# Designing a minibinder for an iron-molybdenum cofactor biosynthesis protein

The target is a bacterial dinitrogenase iron-molybdenum cofactor biosynthesis domain-containing protein.

Target sequence: MPMRVAIPDWDGHVSPVLDNANRCLLIEIEDGSVIGRETVVLAEGSPSSRALQLVKLRVDVLICCTITHALEAAIASHGVRVIRHICGSVKEVIDAFTVGGMIPQGFIMPGCLRRHREWEPPPE

Starting binder, 85 residues: DPYDDNTAELDIQGEDVNSEEVRRYMEHIRRFFGDNVTVVVERVTRPGEPGPVWAVEIRDKNGKVLLAIITATEEDAEVVKELLQ

Here is the predicted structure of the unmutated complex.
């Protein structure tokens, strides 16, 4: 089954705030290759309404820059993996994620990486 | 936490606000929000931190904070504010 990845896209860059984004690029990835792409419009609405729009699109992974906690919680409650603190060129982010399943540090500022690691519980 | 669940935060403490990377990032944010916002610097206190930090707040017409950009110093916050205007 291909992985479906959504990235809010503004002028070729990851949108600064998902809550205010009205466009997403929807990518299908299979075996390290992009096999489909589509630009979709996200209608304005509550966190739950916007989360359901992503669920209807069968999104597996959302890659975004900033996102409110309310919207992130709503999206994650439907089993969508949220990868946040990603900035930069949408094309470059997609290329990196498609090949490696990870996003290089150049798309995450050092301060954001340290704060991210310190706030997550360690695996046990 | 100084901001509620409906406020997005971008923490750039530890970044060089005069770097080309930060300048391009702020330019992108400025273009994303356009002219329908105001930019305000606020001093904020964070739980578990030894002292205050500074927030560059991007606010909508009703005063709602759409994005809070956290910096370590007032000087950094003023640089960021200038880049967003």

The binder's first helix lies against target W10, H13 to V17, N20, C87 and M109, while its strands and loops reach target T66, H69, A70, P110 and R115. All structures and outcomes here are model predictions, untested by experiment.

## The rim and the strands

Problem 1. Binder loop residue E15 rests on target P110, and helix residue R31 forms a salt bridge with target D11. What do E15A and R31K do together?

Solution. The calculation shows no preference, so neither is kept. A15 still meets P110, while K31 loses the bridge and only grazes target W10. That bridge seems dispensable here.

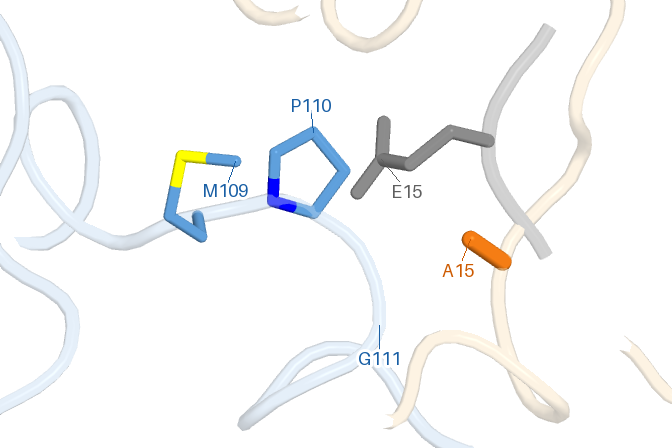
E15A beside target M109, P110 and G111, with the old side chain gray, the new one orange and target residues blue. These views use one predicted model apiece and draw its polar contacts as dashes; the discussion ignores those that don't recur across predictions.

Problem 2. Binder loop residue Q13 has no stable target contact. What about Q13F?

Solution. The design is about as likely to bind, by the model, and Q13 stays. The ring finds no partner either.

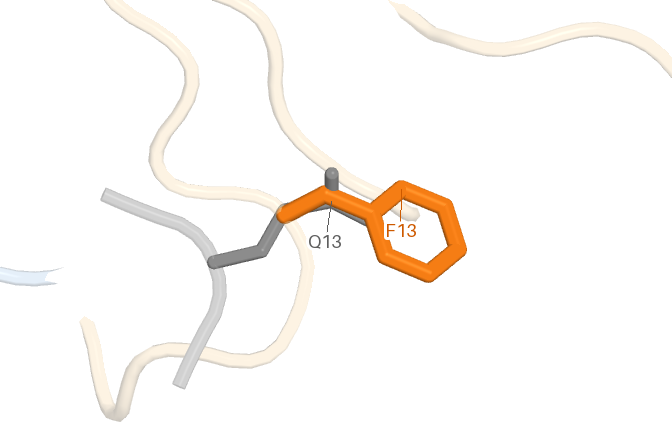
Q13F, with no target residue near enough to draw.

Problem 3. L67, on the binder's fourth strand, lies against target V17 and T66. How does L67I fare?

Solution. It is disfavored by the calculation and dropped. Isoleucine touches the same residues, so the contacts leave this unexplained.

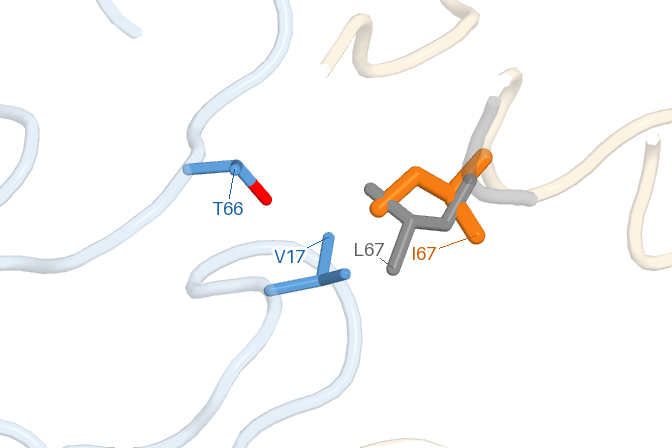
L67I beside target V17 and T66.

Problem 4. Binder A8, on the first strand, skims target V17 and T66 to I67 and T68; helix residue Y25 presses on target C87 and M109. What follows from A8M with Y25A?

Solution. By the model, this pair is less likely to bind, and it is discarded. No reliable binding arrangement emerges. Methionine may crowd the interface, or removing the ring may leave a gap; the two cannot be separated.

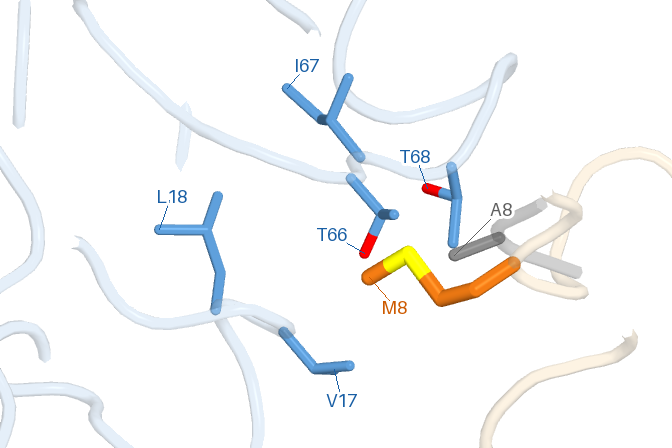
A8M beside target V17, L18, T66, I67 and T68.

## Along the first helix

Problem 5. Binder I29 touches target P16. What does I29F change?

Solution. The calculation rates it about level, so I29 stays. The ring adds target C65 and M109, but binder F32 loses target S15, perhaps offsetting the gain.

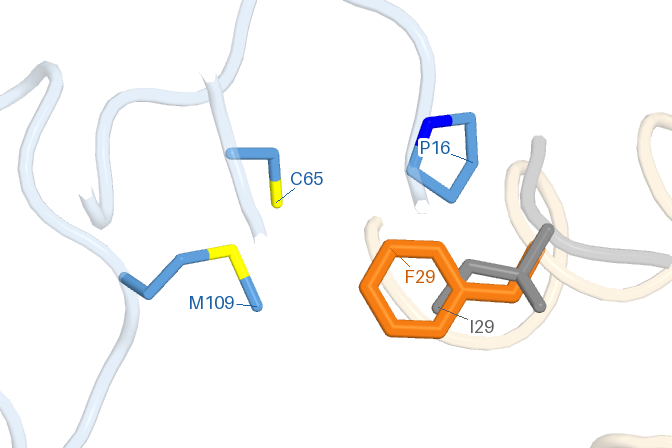
I29F beside target P16, C65 and M109.

Problem 6. Binder H28 contacts target H13 and P16 and hydrogen-bonds to the backbone of target V14. How does H28F compare?

Solution. The calculation strongly favors it, and it becomes the best design so far. F28 keeps H13 and P16 and adds target W10. Nonpolar packing among these rings probably outweighs losing both the hydrogen bond and binder D11's salt bridge to target R115.

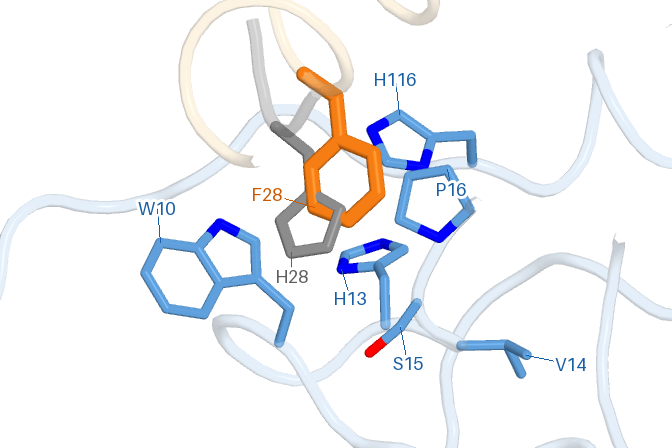
H28F beside target W10, H13, V14, S15, P16 and H116.

Problem 7. Binder R24 only brushes target E118. What happens with R24N?

Solution. The design is more likely to bind, by the model, and N24 is carried forward. It meets target H116 and hydrogen-bonds to the backbone of target W119, while binder R31 gains target P121 and P122. The short, neutral amide may help settle the target's C-terminal tail against the helix.

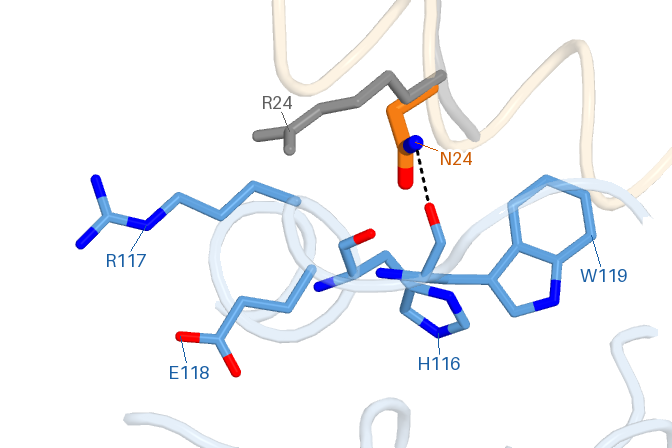
R24N beside target H116, R117, E118 and W119.

Problem 8. Neither binder E20, early in the helix, nor D35, in the following loop, has a lasting target contact. What do E20P and D35S do?

Solution. The pair is favored by the calculation and joins the best design so far. Neither new residue holds the target. Binder N24 gains target R117 and F28 gains target V14, while binder E15 and R31 lose target L113 and P121, respectively. The effect seems indirect, perhaps through proline stiffening the helix's start, but neither substitution can be credited alone.

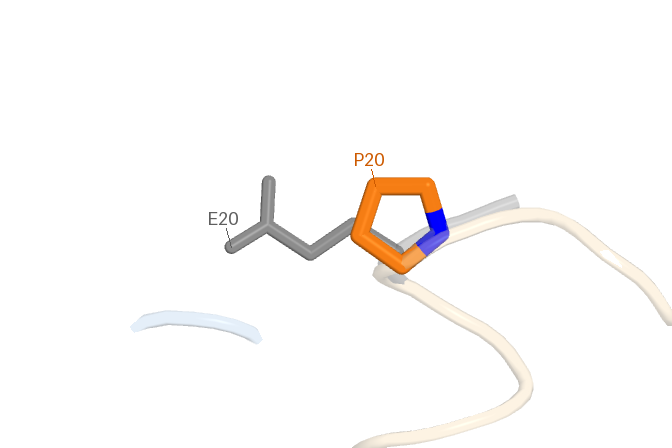
E20P, with no target residue near enough to draw.

## Across the sheet and helix

Problem 9. Binder E9, on the first strand, grazes target T66. What about shortening it with E9D?

Solution. The model finds this much less likely to bind, so E9 remains. D9 grazes T66 too, but binder N24 loses its hydrogen bond and F28 loses target V14. Aspartate suits strands poorly and may disturb the sheet supporting the helix.

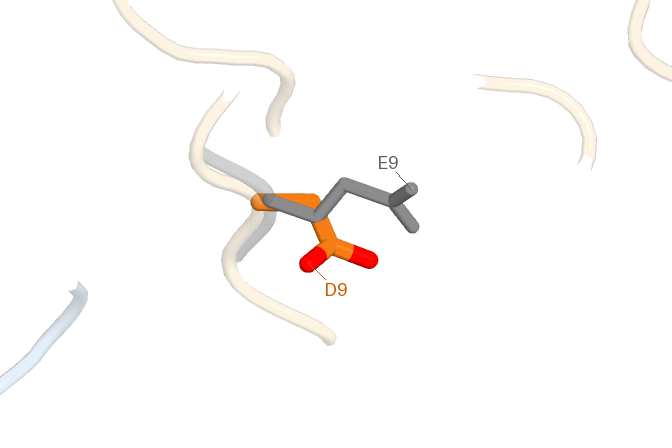
E9D, with no target residue near enough to draw.

Problem 10. Binder Y25 now lies against target M109, L113 and H116, and I29 against target P16. How do Y25H and I29V fare together?

Solution. They are strongly disfavored by the calculation and dropped. V29 keeps P16, but H25 meets only target M109 and P110. The binder shifts, and its E21 leaves target L113, R114 and R117. The smaller pair probably supports the original position poorly.

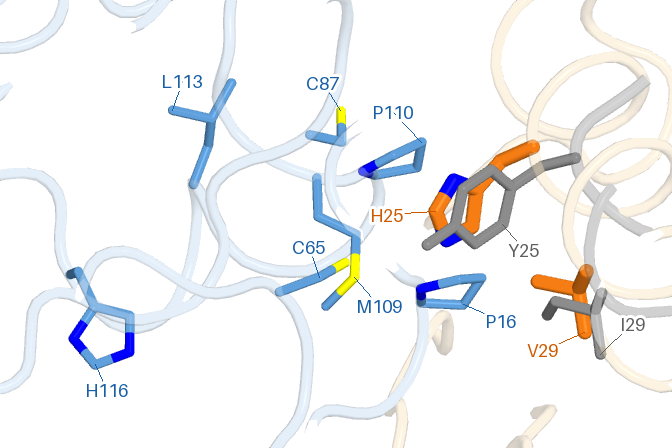
Y25H and I29V beside target P16, C65, C87, M109, P110, L113 and H116.

Problem 11. Binder F28 sits among target W10, H13, V14, P16, H116 and W119. Binder R31 touches target W10, hydrogen-bonds to the backbone of P122 and forms a salt bridge with E124. What do F28W and R31K do?

Solution. Binding becomes far less likely, by the model, and neither is kept. W28 gains target S15 but loses H116; K31 keeps the hydrogen bond but loses E124. Binder E27 also leaves target W119. An oversized ring, the missing bridge or both may loosen the tail.

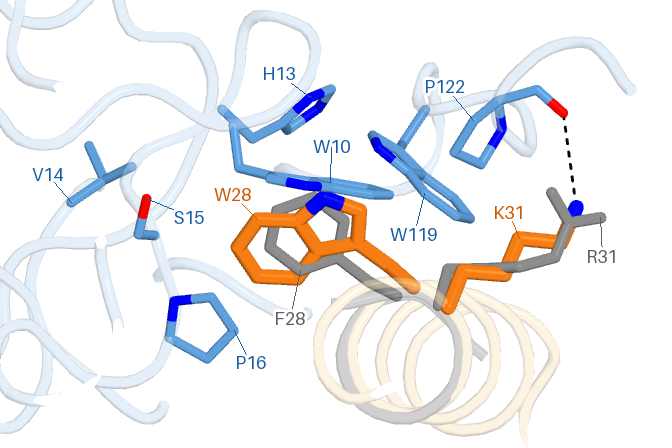
F28W and R31K beside target W10, H13, V14, S15, P16, W119 and P122.

Problem 12. Binder L10, on the first strand, presses on target T66 and M109. What does L10A do?

Solution. The calculation heavily disfavors it, so L10 stays. Alanine scarcely reaches either partner, and binder F28 and F32 lose target V14 and A21, respectively. Leucine's bulk probably fills space and steadies nearby packing.

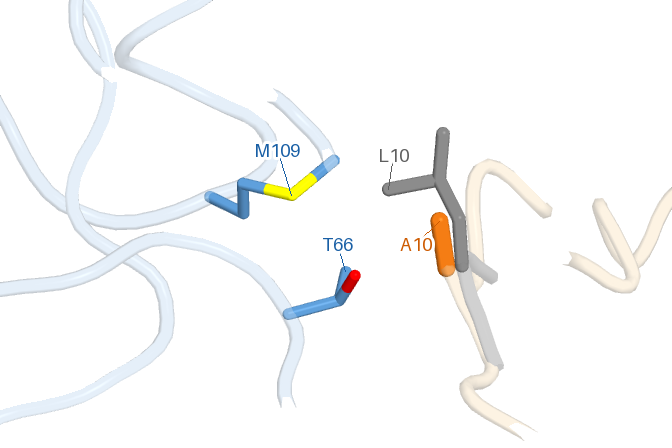
L10A beside target T66 and M109.

Problem 13. Binder L67 now contacts target V17 alone. How does L67S compare?

Solution. This design is less likely to bind, by the model, and is set aside. Serine hardly reaches V17, although binder A8 gains target T66 and I67. Since isoleucine also fell short, leucine's shape may matter alongside its nonpolar character.

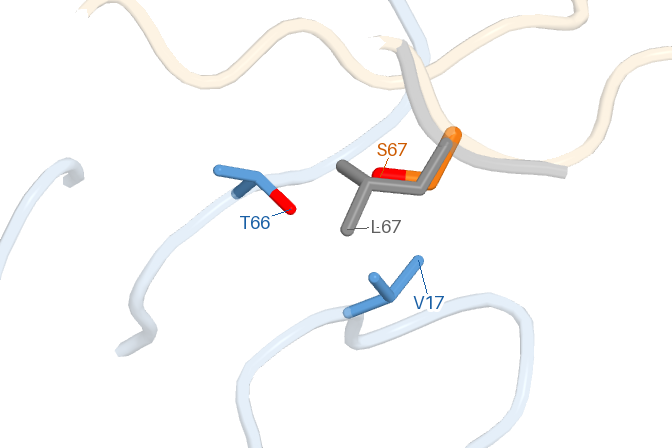
L67S beside target V17 and T66.

## The helix face and nearby loops

Problem 14. Binder Y25 touches target M109, L113 and H116. What happens when Y25F removes its hydroxyl?

Solution. The calculation strongly disfavors the substitution, and tyrosine stays. F25 keeps M109 but trades L113 and H116 for target C87 and P110, while binder E21 loses its salt bridge to target R117. The hydroxyl may orient the ring, though no specific hydrogen bond accounts for this.

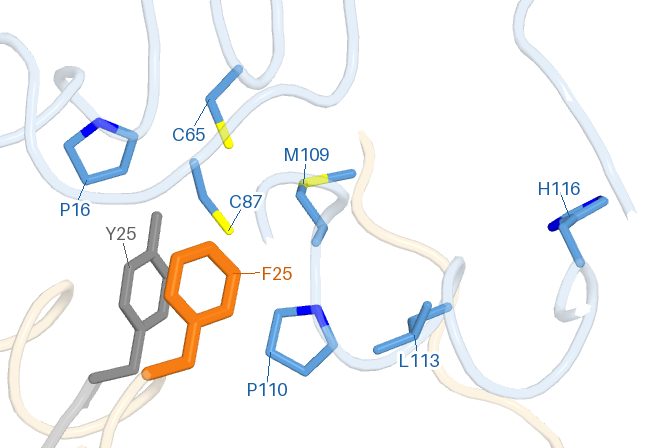
Y25F beside target P16, C65, C87, M109, P110, L113 and H116.

Problem 15. Binder loop residue N6 skims target T68 and A70, while helix residue F32 covers target W10, S15, P16, N20 and A21. What follows from N6Q with F32N?

Solution. By the model, the pair is much less likely to bind, and it is dropped. Q6 touches as lightly as before, N32 retains only W10 and P16, and binder N24 loses its hydrogen bond. Losing the broad nonpolar ring is the likelier cause, though it is not isolated.

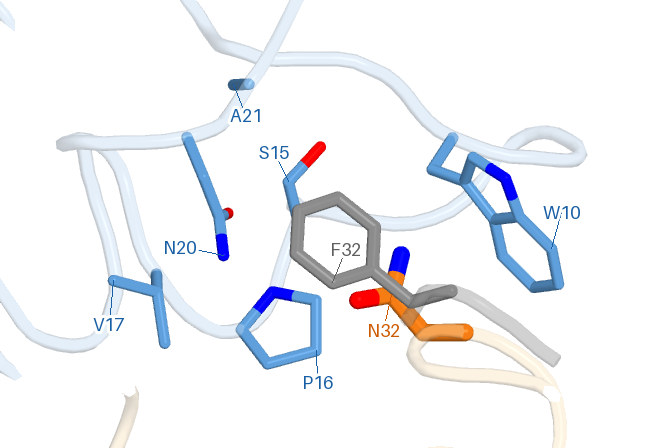
F32N beside target W10, S15, P16, V17, N20 and A21.

Problem 16. Binder N24 touches target R117 and hydrogen-bonds to the backbone of target W119. How does N24D fare?

Solution. It is strongly disfavored by the calculation, so N24 remains. D24 makes no stable contact, and binder E27 loses target W119 and P121. Aspartate lacks the amide's hydrogen-bond donor, a plausible cause; since arginine also did less well, a compact neutral donor seems to fit best.

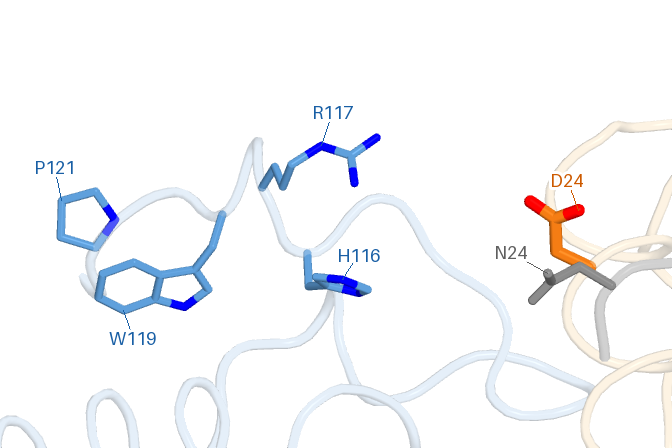
N24D beside target H116, R117, W119 and P121.

## What this target wants

The best design overall comes from trial 8 and carries E20P, R24N, H28F and D35S. Its interface is confidently predicted, and the model finds it far more likely to bind than the start.

Final sequence: DPYDDNTAELDIQGEDVNSPEVRNYMEFIRRFFGSNVTVVVERVTRPGEPGPVWAVEIRDKNGKVLLAIITATEEDAEVVKELLQ

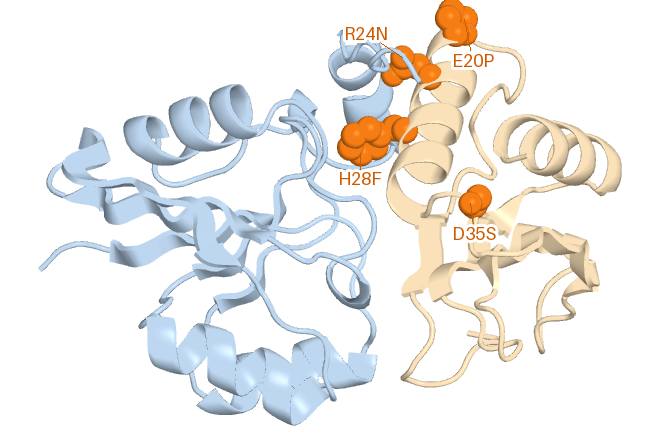
The final complex, target pale blue and binder pale orange, with side chains that differ from the start as orange spheres.

The predictions favor a binder helix with phenylalanine at 28 against target W10, H13 and P16, tyrosine at 25 against target M109, L113 and H116, and probably phenylalanine at 32. Asparagine at 24 bonds to the backbone of target W119. Binder E21 pairs with target R117, and binder R30 and R31 with target E124, though these salt bridges are not tested separately. From the sheet, leucines at 10 and 67 cover target T66, M109 and V17.

The predictions argue against shrinking those leucines, isoleucine at 67, removing Y25's hydroxyl, aspartate at 9 or 24, and F28W combined with R31K. Added bulk at 13 or 29 brings no predicted gain.